Substitutions in a nanobody against a NadR/Ttd14 AAA domain

The target is a bacterial NadR/Ttd14 AAA domain-containing protein: MRNRIASRHVVISGCSGGGKSTLLVELRRRGFETVEEPGRRIVEEELRGDGRALPWIDLEVFARRAIKVAAADRARMRRTEGWVFFDRGLLDAAVALEHASGVPVSETLSGHDRFHRQVFLTPLWPEIYHRDSERQQDLREGAAEYHRLVLAFDRLGYEPVILPKLNTTARADFVLNTLA

The starting nanobody, numbered sequentially, is: QVQLVESGGGVVQTGDSLMLSCTVSGHISDDYLLGWFRQTPRKQREFVAAIRASGDKAIYGNSVKGRFTVSRDNAKNMVYLRMNSLKPEDTAVYFCAVYNPDNLSWSGPATFAYWGQGTQVTVSS

In silico complex, binder last:
């Protein structure tokens, strides 16, 4: 069976708040195509309406919308020659849908081309707060999302590459050196 | 880094009004959301309301639409929740929370990254 390798479509995912968007800005400044996070665009659209697809209101509807947006983003980048960097995307949306509704990630991804084998992840930060048990439960849910992503990427045969805790320029160097 | 402190909770009767306040410390960009969630024992946190830090857009949960109003005082770095026509079903711990678009987590309430410690509202029959 032919191995579907080497889309030059590279996913940057991982823990929220880890500097993904500033890294994507730097990669674009260096001349690479980048794709803005689908979730941010969906949230902005929903804030202009009734909010039914906001992830804190209905995660399943959000995830299904994110799948459509991410697939369209990928189609638009199909003919780009160099590396294309995605700030989250189809893989992340499939993981969110599985969490929200139980639809398997493999089912959602069926018929979609693979991304580049290496997936870059912003690191899981230590718990920011040592607060009462309720606040710790909310931080644990965010960490749980990170762990679901890591497990899913591994199950799908991707190689997770943890981004170092460095400034944006050094992170962009690390990414490009790893891909070279 | 953002810190949140709620105040204004208490015991009221059905039909009463109450205003909750949240003092926000730290840097807040205009595209952040400042919001309120509530939680009863053994239930997941329910979204109540949120407003842009700029103050120009508010979103409400279905159970509170028309009764609750979220507002912001930029000068004092405060967000408020005015609760009118209170019902026993509104009894909960109310949490102030902040969403930063750069920290978007694709998870339910945990999409809001910063949380206060909560204030109790109890509505008597």
């Amino acid at each position: 069976m032919r191995n579907r390798i080497a889309s030059r479509h590279v996913v940057i995912s991982g823990c929220s708040g880890g500097g993904k968007s500033t890294l994507l800005v730097e990669l674009r400044r260096r001349g690479f195509e980048t794709v803005e996070e689908p979730g941010r665009r969906i949230v902005e659209e929903e804030l202009r309406g009734d909010g039914r697809a906001l992830p804190w209101i209905d995660l399943e509807v959000f995830a299904r919308r994110a799948i459509k947006v991410a697939a369209a983003d990928r189609a638009r980048m199909r003919r780009t020659e160099g590396w294309v960097f995605f700030d989250r995307g189809l893989l992340d949306a499939a993981v969110a849908l599985e969490h929200a509704s139980g639809v398997p990630v493999s089912e959602t991804l069926s018929g979609h081309d693979r991304f580049h084998r290496q997936v870059f992840l912003t690191p899981l930060w230590p718990e920011i707060y040592h607060r009462d048990s309720e606040r710790q439960q909310d931080l644990r849910e965010g960490a749980a999302e990170y762990h679901r992503l890591v497990l899913a990427f591994d199950r799908l045969g991707y190689e997770p590459v943890i981004l170092p805790k460095l400034n944006t320029t050094a992170r962009a160097d690390f990414v490009l050196n790893t891909l070279a | 880094q953002v810190q949140l402190v709620e105040s204004g909770g208490g015991v009221v009767q059905t039909g009463d009004s109450l205003m909750l306040s949240c003092t926000v410390s730290g840097h807040i960009s205009d595209d952040y959301l400042l919001g309120w969630f509530r939680q009863t024992p053994r239930k997941q946190r329910e979204f109540v309301a949120a407003i842009r830090a700029s103050g120009d857009k508010a979103i409400y949960g279905n159970s509170v639409k028309g009764r609750f109003t979220v507002s912001r005082d930029n000068a004092k770095n405060m967000v408020y929740l005015r609760m009118n026509s209170l019902k026993p079903e509104d009894t909960a711990v109310y949490f102030c929370a902040v969403y930063n678009p750069d920290n978007l987590s694709w998870s339910g309430p945990a999409t809001f990254a910063y949380w206060g410690q909560g204030t109790q509202v109890t509505v008597s029959s």

All structures and effects of sequence changes here are computed, not measured.

The first mutant carries I59->Y, S105->H and W106->R. Binder I59 touches target L47, S105 hydrogen-bonds to target E145, and W106 nestles among target residues including F62, A66, R88 and A93. Is predicted binding preserved, improved or reduced?

Result: Greatly reduced. No reliable complex emerges. Charged arginine may suit the tryptophan's partly nonpolar pocket poorly.

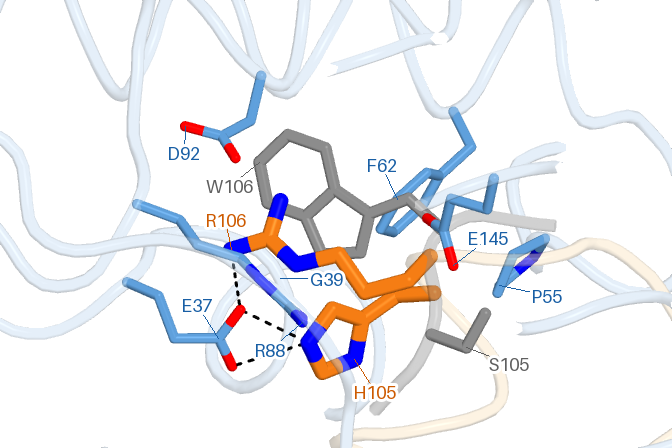
W106->R and S105->H near target F62, R88 and E145, with old side chains gray, new ones orange and target residues blue. Only one of the repeated predictions is pictured each time, with dashes for its possible hydrogen bonds; the text follows the consensus of the predictions, so the two can differ.

Binder L104 rests on target G39 and V43, while P109 grazes and T111 contacts target W56. What is the expected effect of L104->Y, P109->A and T111->S?

Result: Essentially none. Y104 hydrogen-bonds to target E37, G39 and R40 but leaves V43, perhaps an even trade. S111 keeps the old contact.

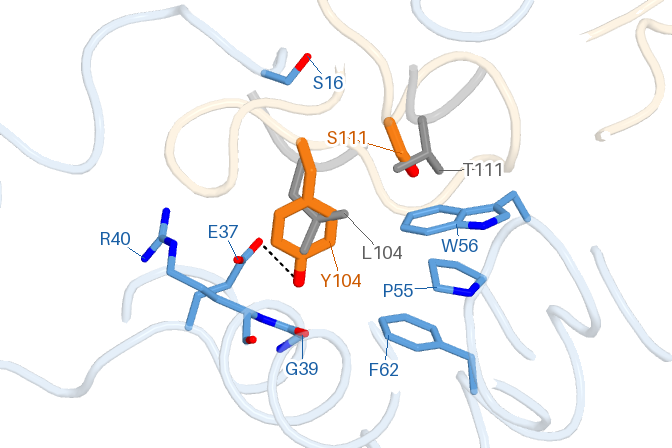
L104->Y and T111->S with target E37, G39, R40 and W56.

Binder R52 forms a salt bridge with target E44, and T111 and F112 lie against target W56. Is predicted binding gained or reduced with R52->H, T111->Y and F112->W?

Result: Reduced. Y111 reaches target S16 and G142, and W112 stays on target W56. Shorter, mostly neutral H52 loses the salt bridge, a plausible cost.

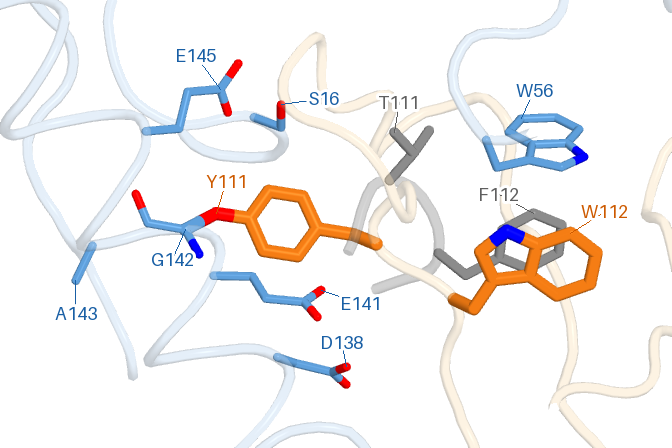
T111->Y and F112->W with target S16, W56 and G142.

Binder Y99 touches target V43 and W56, N103 hydrogen-bonds to target S16 and G17, and T111 meets target W56. Do Y99->W, N103->Q and T111->S help or harm predicted binding?

Result: Neither, really. W99 and S111 retain the old contacts. Q103 merely rests on target G17, suggesting that asparagine's hydrogen bonds are dispensable here.

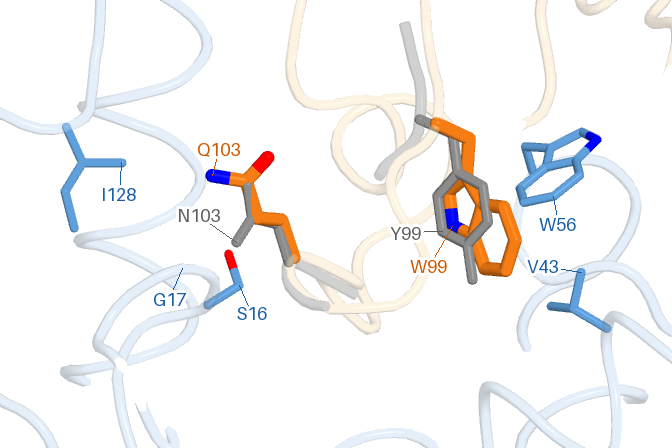
N103->Q and Y99->W with target S16, G17, V43 and W56.

Binder K57 touches target L47, D102 pairs with target R40, and A113 has no lasting contact. Do K57->R, D102->E and A113->P preserve, improve or reduce modelled binding?

Result: They improve it, and this mutant becomes the working design. R57 hydrogen-bonds to the target backbone at L47 and R48. E102 keeps the salt bridge and adds hydrogen bonds to target G17 and S21, while P113 stays clear. Longer reach may help, though no substitution is tested alone.

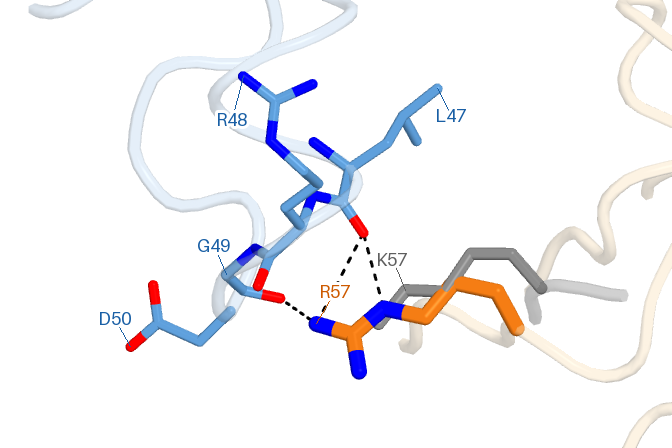
K57->R beside target L47, R48 and G49.

Binder N103 bonds through its backbone to target S16, W106 fills its pocket, and T111 touches target W56. What should we expect from N103->Y, W106->Q and T111->Q?

Result: Much weaker predicted binding, with no dependable placement on the target. Losing the large buried ring is again a likely cause.

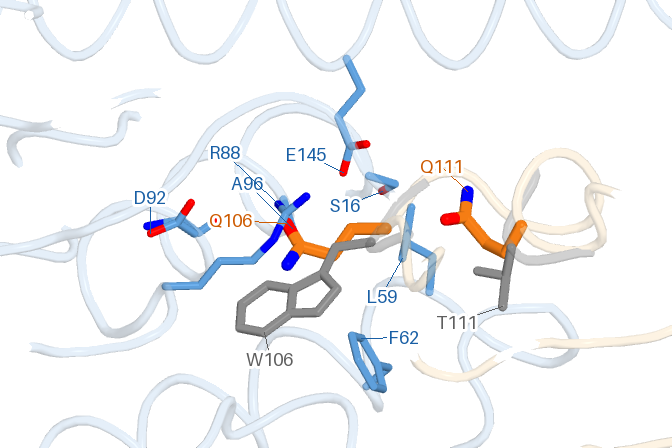
W106->Q and T111->Q with target S16, F62, R88 and D92.

Binder L33 contacts target L47 and W56, E102 bonds to target G17, S21 and R40, and N103 to target S16. Is modelled binding gained or reduced with L33->F, E102->R and N103->Q?

Result: Sharply reduced. Q103 keeps its backbone bond, but F33 loses steady contact and binder R52 parts from target E44. R102 only grazes target R40, probably because repulsion replaces attraction.

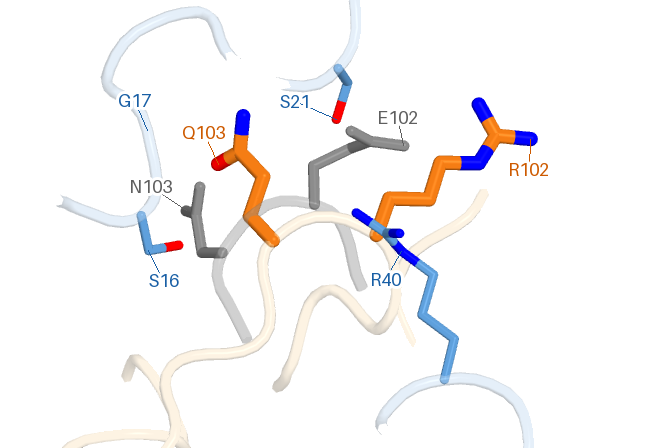
E102->R and N103->Q with target S16, G17, S21 and R40.

Binder Y99 touches target V43 and W56, E102 pairs with target R40, and Y114 brushes target H130. Are Y99->W, E102->W and Y114->S predicted to help or harm?

Result: They harm. W102 lies across target V43, E44 and L47, W99 loses target V43, and the salt bridges from binder positions 52 and 102 disappear. Since Y99->W was tolerated earlier, losing the glutamate is the likelier cause.

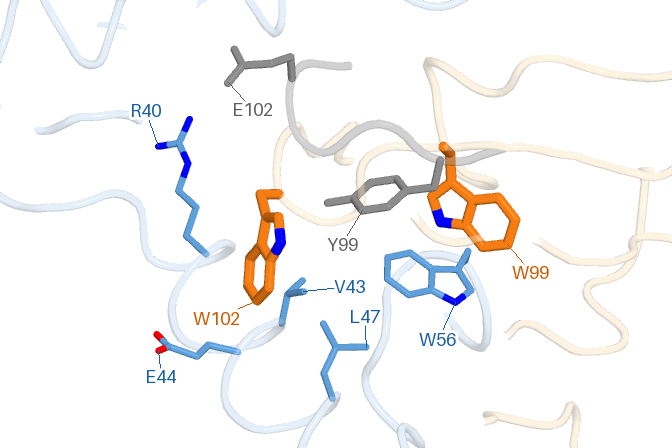
E102->W and Y99->W with target R40, V43, E44 and W56, the old binder overlaid on the new pose.

Binder N103 has its backbone bond to target S16, while P109 brushes and T111 touches target W56. Is predicted binding preserved, improved or reduced following N103->F, P109->A and T111->S?

Result: Improved, and all three join the working design. F103 keeps the bond and settles against target G17, I128 and Y129, while binder W106 gains a hydrogen bond to target E37. Covering nonpolar surface probably helps, as the other two substitutions appeared earlier in a neutral mutant, though F103 is never tested alone.

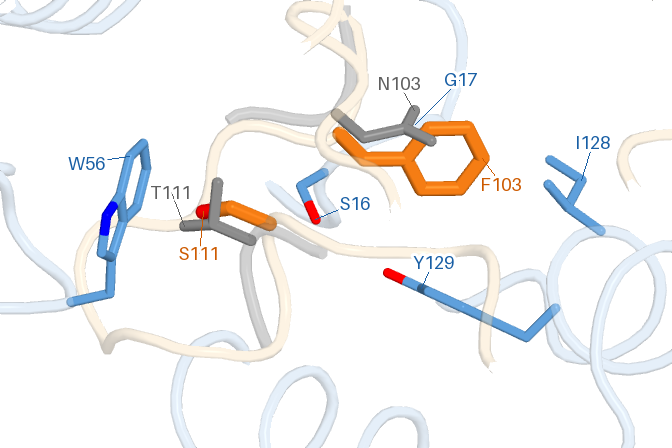
N103->F and T111->S with target G17, W56, I128 and Y129.

Binder L33 touches target L47 and W56, G108 skims target P55, W56 and E141, and F112 leans on target W56. What is the expected effect of L33->N, G108->F and F112->Y?

Result: Binding is expected to fall steeply, and no trustworthy pose is found. Asparagine may suit the nonpolar patch badly, or phenylalanine may not fit where glycine did.

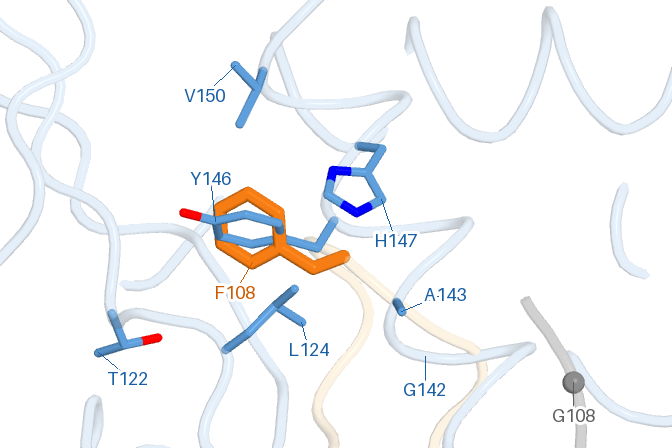
G108->F near target G142, A143 and Y146, the mutant overlaid on the working design's pose.

Binder L104 contacts target G39, R40 and V43, with G108 and F112 placed as before. Is predicted binding gained or reduced with L104->I, G108->L and F112->H?

Result: Heavily reduced. With no credible complex, contacts cannot explain it, but the loop may need glycine's small size or flexibility.

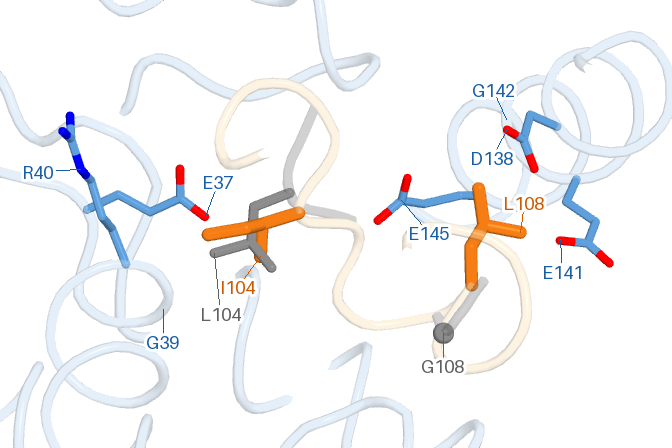
L104->I and G108->L with target G39, R40, E141 and E145.

Binder S105 hydrogen-bonds to target E145, W106 occupies its pocket, and G108 skims the target. Do S105->H, W106->Q and G108->I help or harm modelled binding?

Result: They harm it severely. H105 still bonds to target E145, and I108 touches target W56. Q106 reaches target H99 and R148 but leaves F62, A66 and R88, so the vacated pocket is a likely cost.

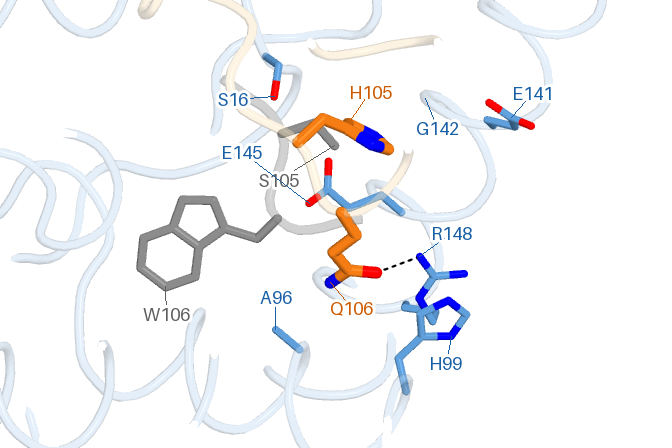
W106->Q and S105->H with target H99, E145 and R148.

Binder R57 rests on target R48, F103 on target G17, I128 and Y129, and S107 on target E145. Do R57->K, F103->D and S107->F preserve, improve or reduce predicted binding?

Result: They reduce it greatly. F107 finds broad contact, including target V95, H99 and L149, and K57 bonds to target G49. But D103 leaves target I128 and Y129, and binder E102 loses its bond to target G17, apparently outweighing those gains.

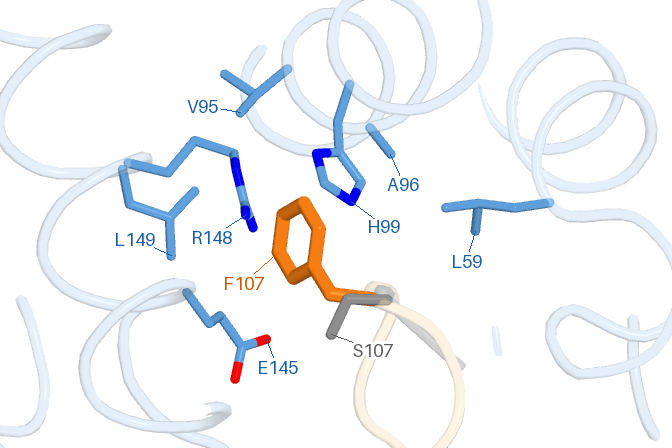
S107->F among target V95, A96, H99 and L149.

Binder R57 and F103 start from those same contacts, and S111 touches target W56. What is expected of R57->K, F103->D and S111->T?

Result: A large drop in predicted binding. K57 touches target L47 and G49, and T111 keeps the old contact. D103 retains only its backbone bond to target S16. Lysine and threonine both served in the starting design, so suspicion falls on a negative charge beside the nonpolar patch.

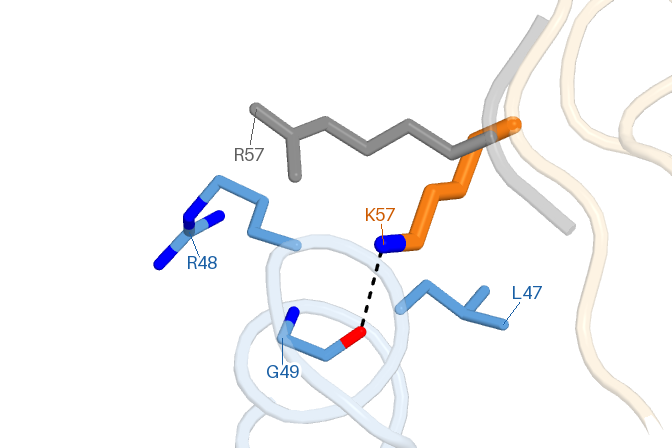
R57->K beside target L47, R48 and G49.

Binder R57 touches target R48, I59 touches target L47, G51 and L54, and Y99 touches target V43 and W56. Is predicted binding gained or reduced with R57->S, I59->V and Y99->D?

Result: Strongly reduced. S57 only grazes target L47, V59 keeps that contact alone, and D99 has no stable partner. Shortening all three side chains probably uncovers nonpolar surface.

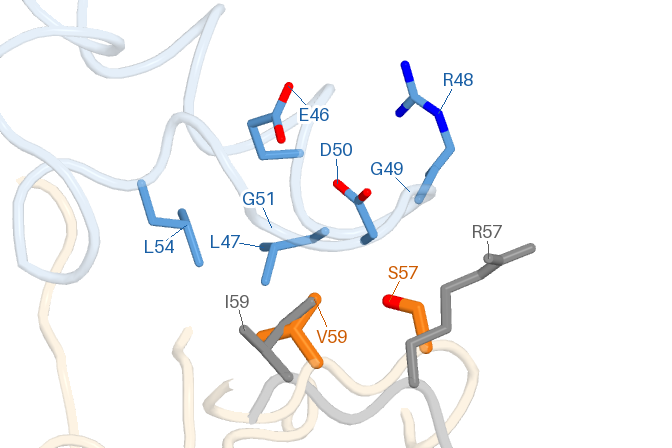
I59->V and R57->S with target L47, R48, G51 and L54.

The best design overall carries K57->R, D102->E, N103->F, P109->A, T111->S and A113->P. It is predicted to bind far better than the start, with a confidently modelled interface: QVQLVESGGGVVQTGDSLMLSCTVSGHISDDYLLGWFRQTPRKQREFVAAIRASGDRAIYGNSVKGRFTVSRDNAKNMVYLRMNSLKPEDTAVYFCAVYNPEFLSWSGAASFPYWGQGTQVTVSS

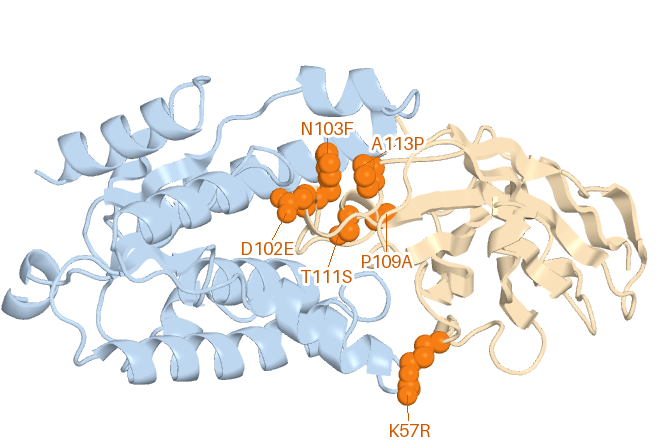
The final complex, with the target pale blue, the binder pale orange and the changed side chains as orange spheres.

The predictions favor an interface carried mainly by CDR3, with binder W106 in the pocket around target F62, A66 and R88, and F103 against target I128 and Y129. The target's V43, L47 and W56 patch suits nonpolar or aromatic side chains, supplied by binder L33, F47, I59, Y99 and F112. Complementary charges are favored too, with binder E102 facing target R40 and binder R52 facing target E44, alongside binder R57 on target R48.

Binder position 104 appears to accept leucine or tyrosine, and 111 serine or threonine. On the evidence of combined substitutions, the predictions disfavor replacing binder W106, enlarging G108, removing the acid at 102, or placing aspartate at 99 or 103.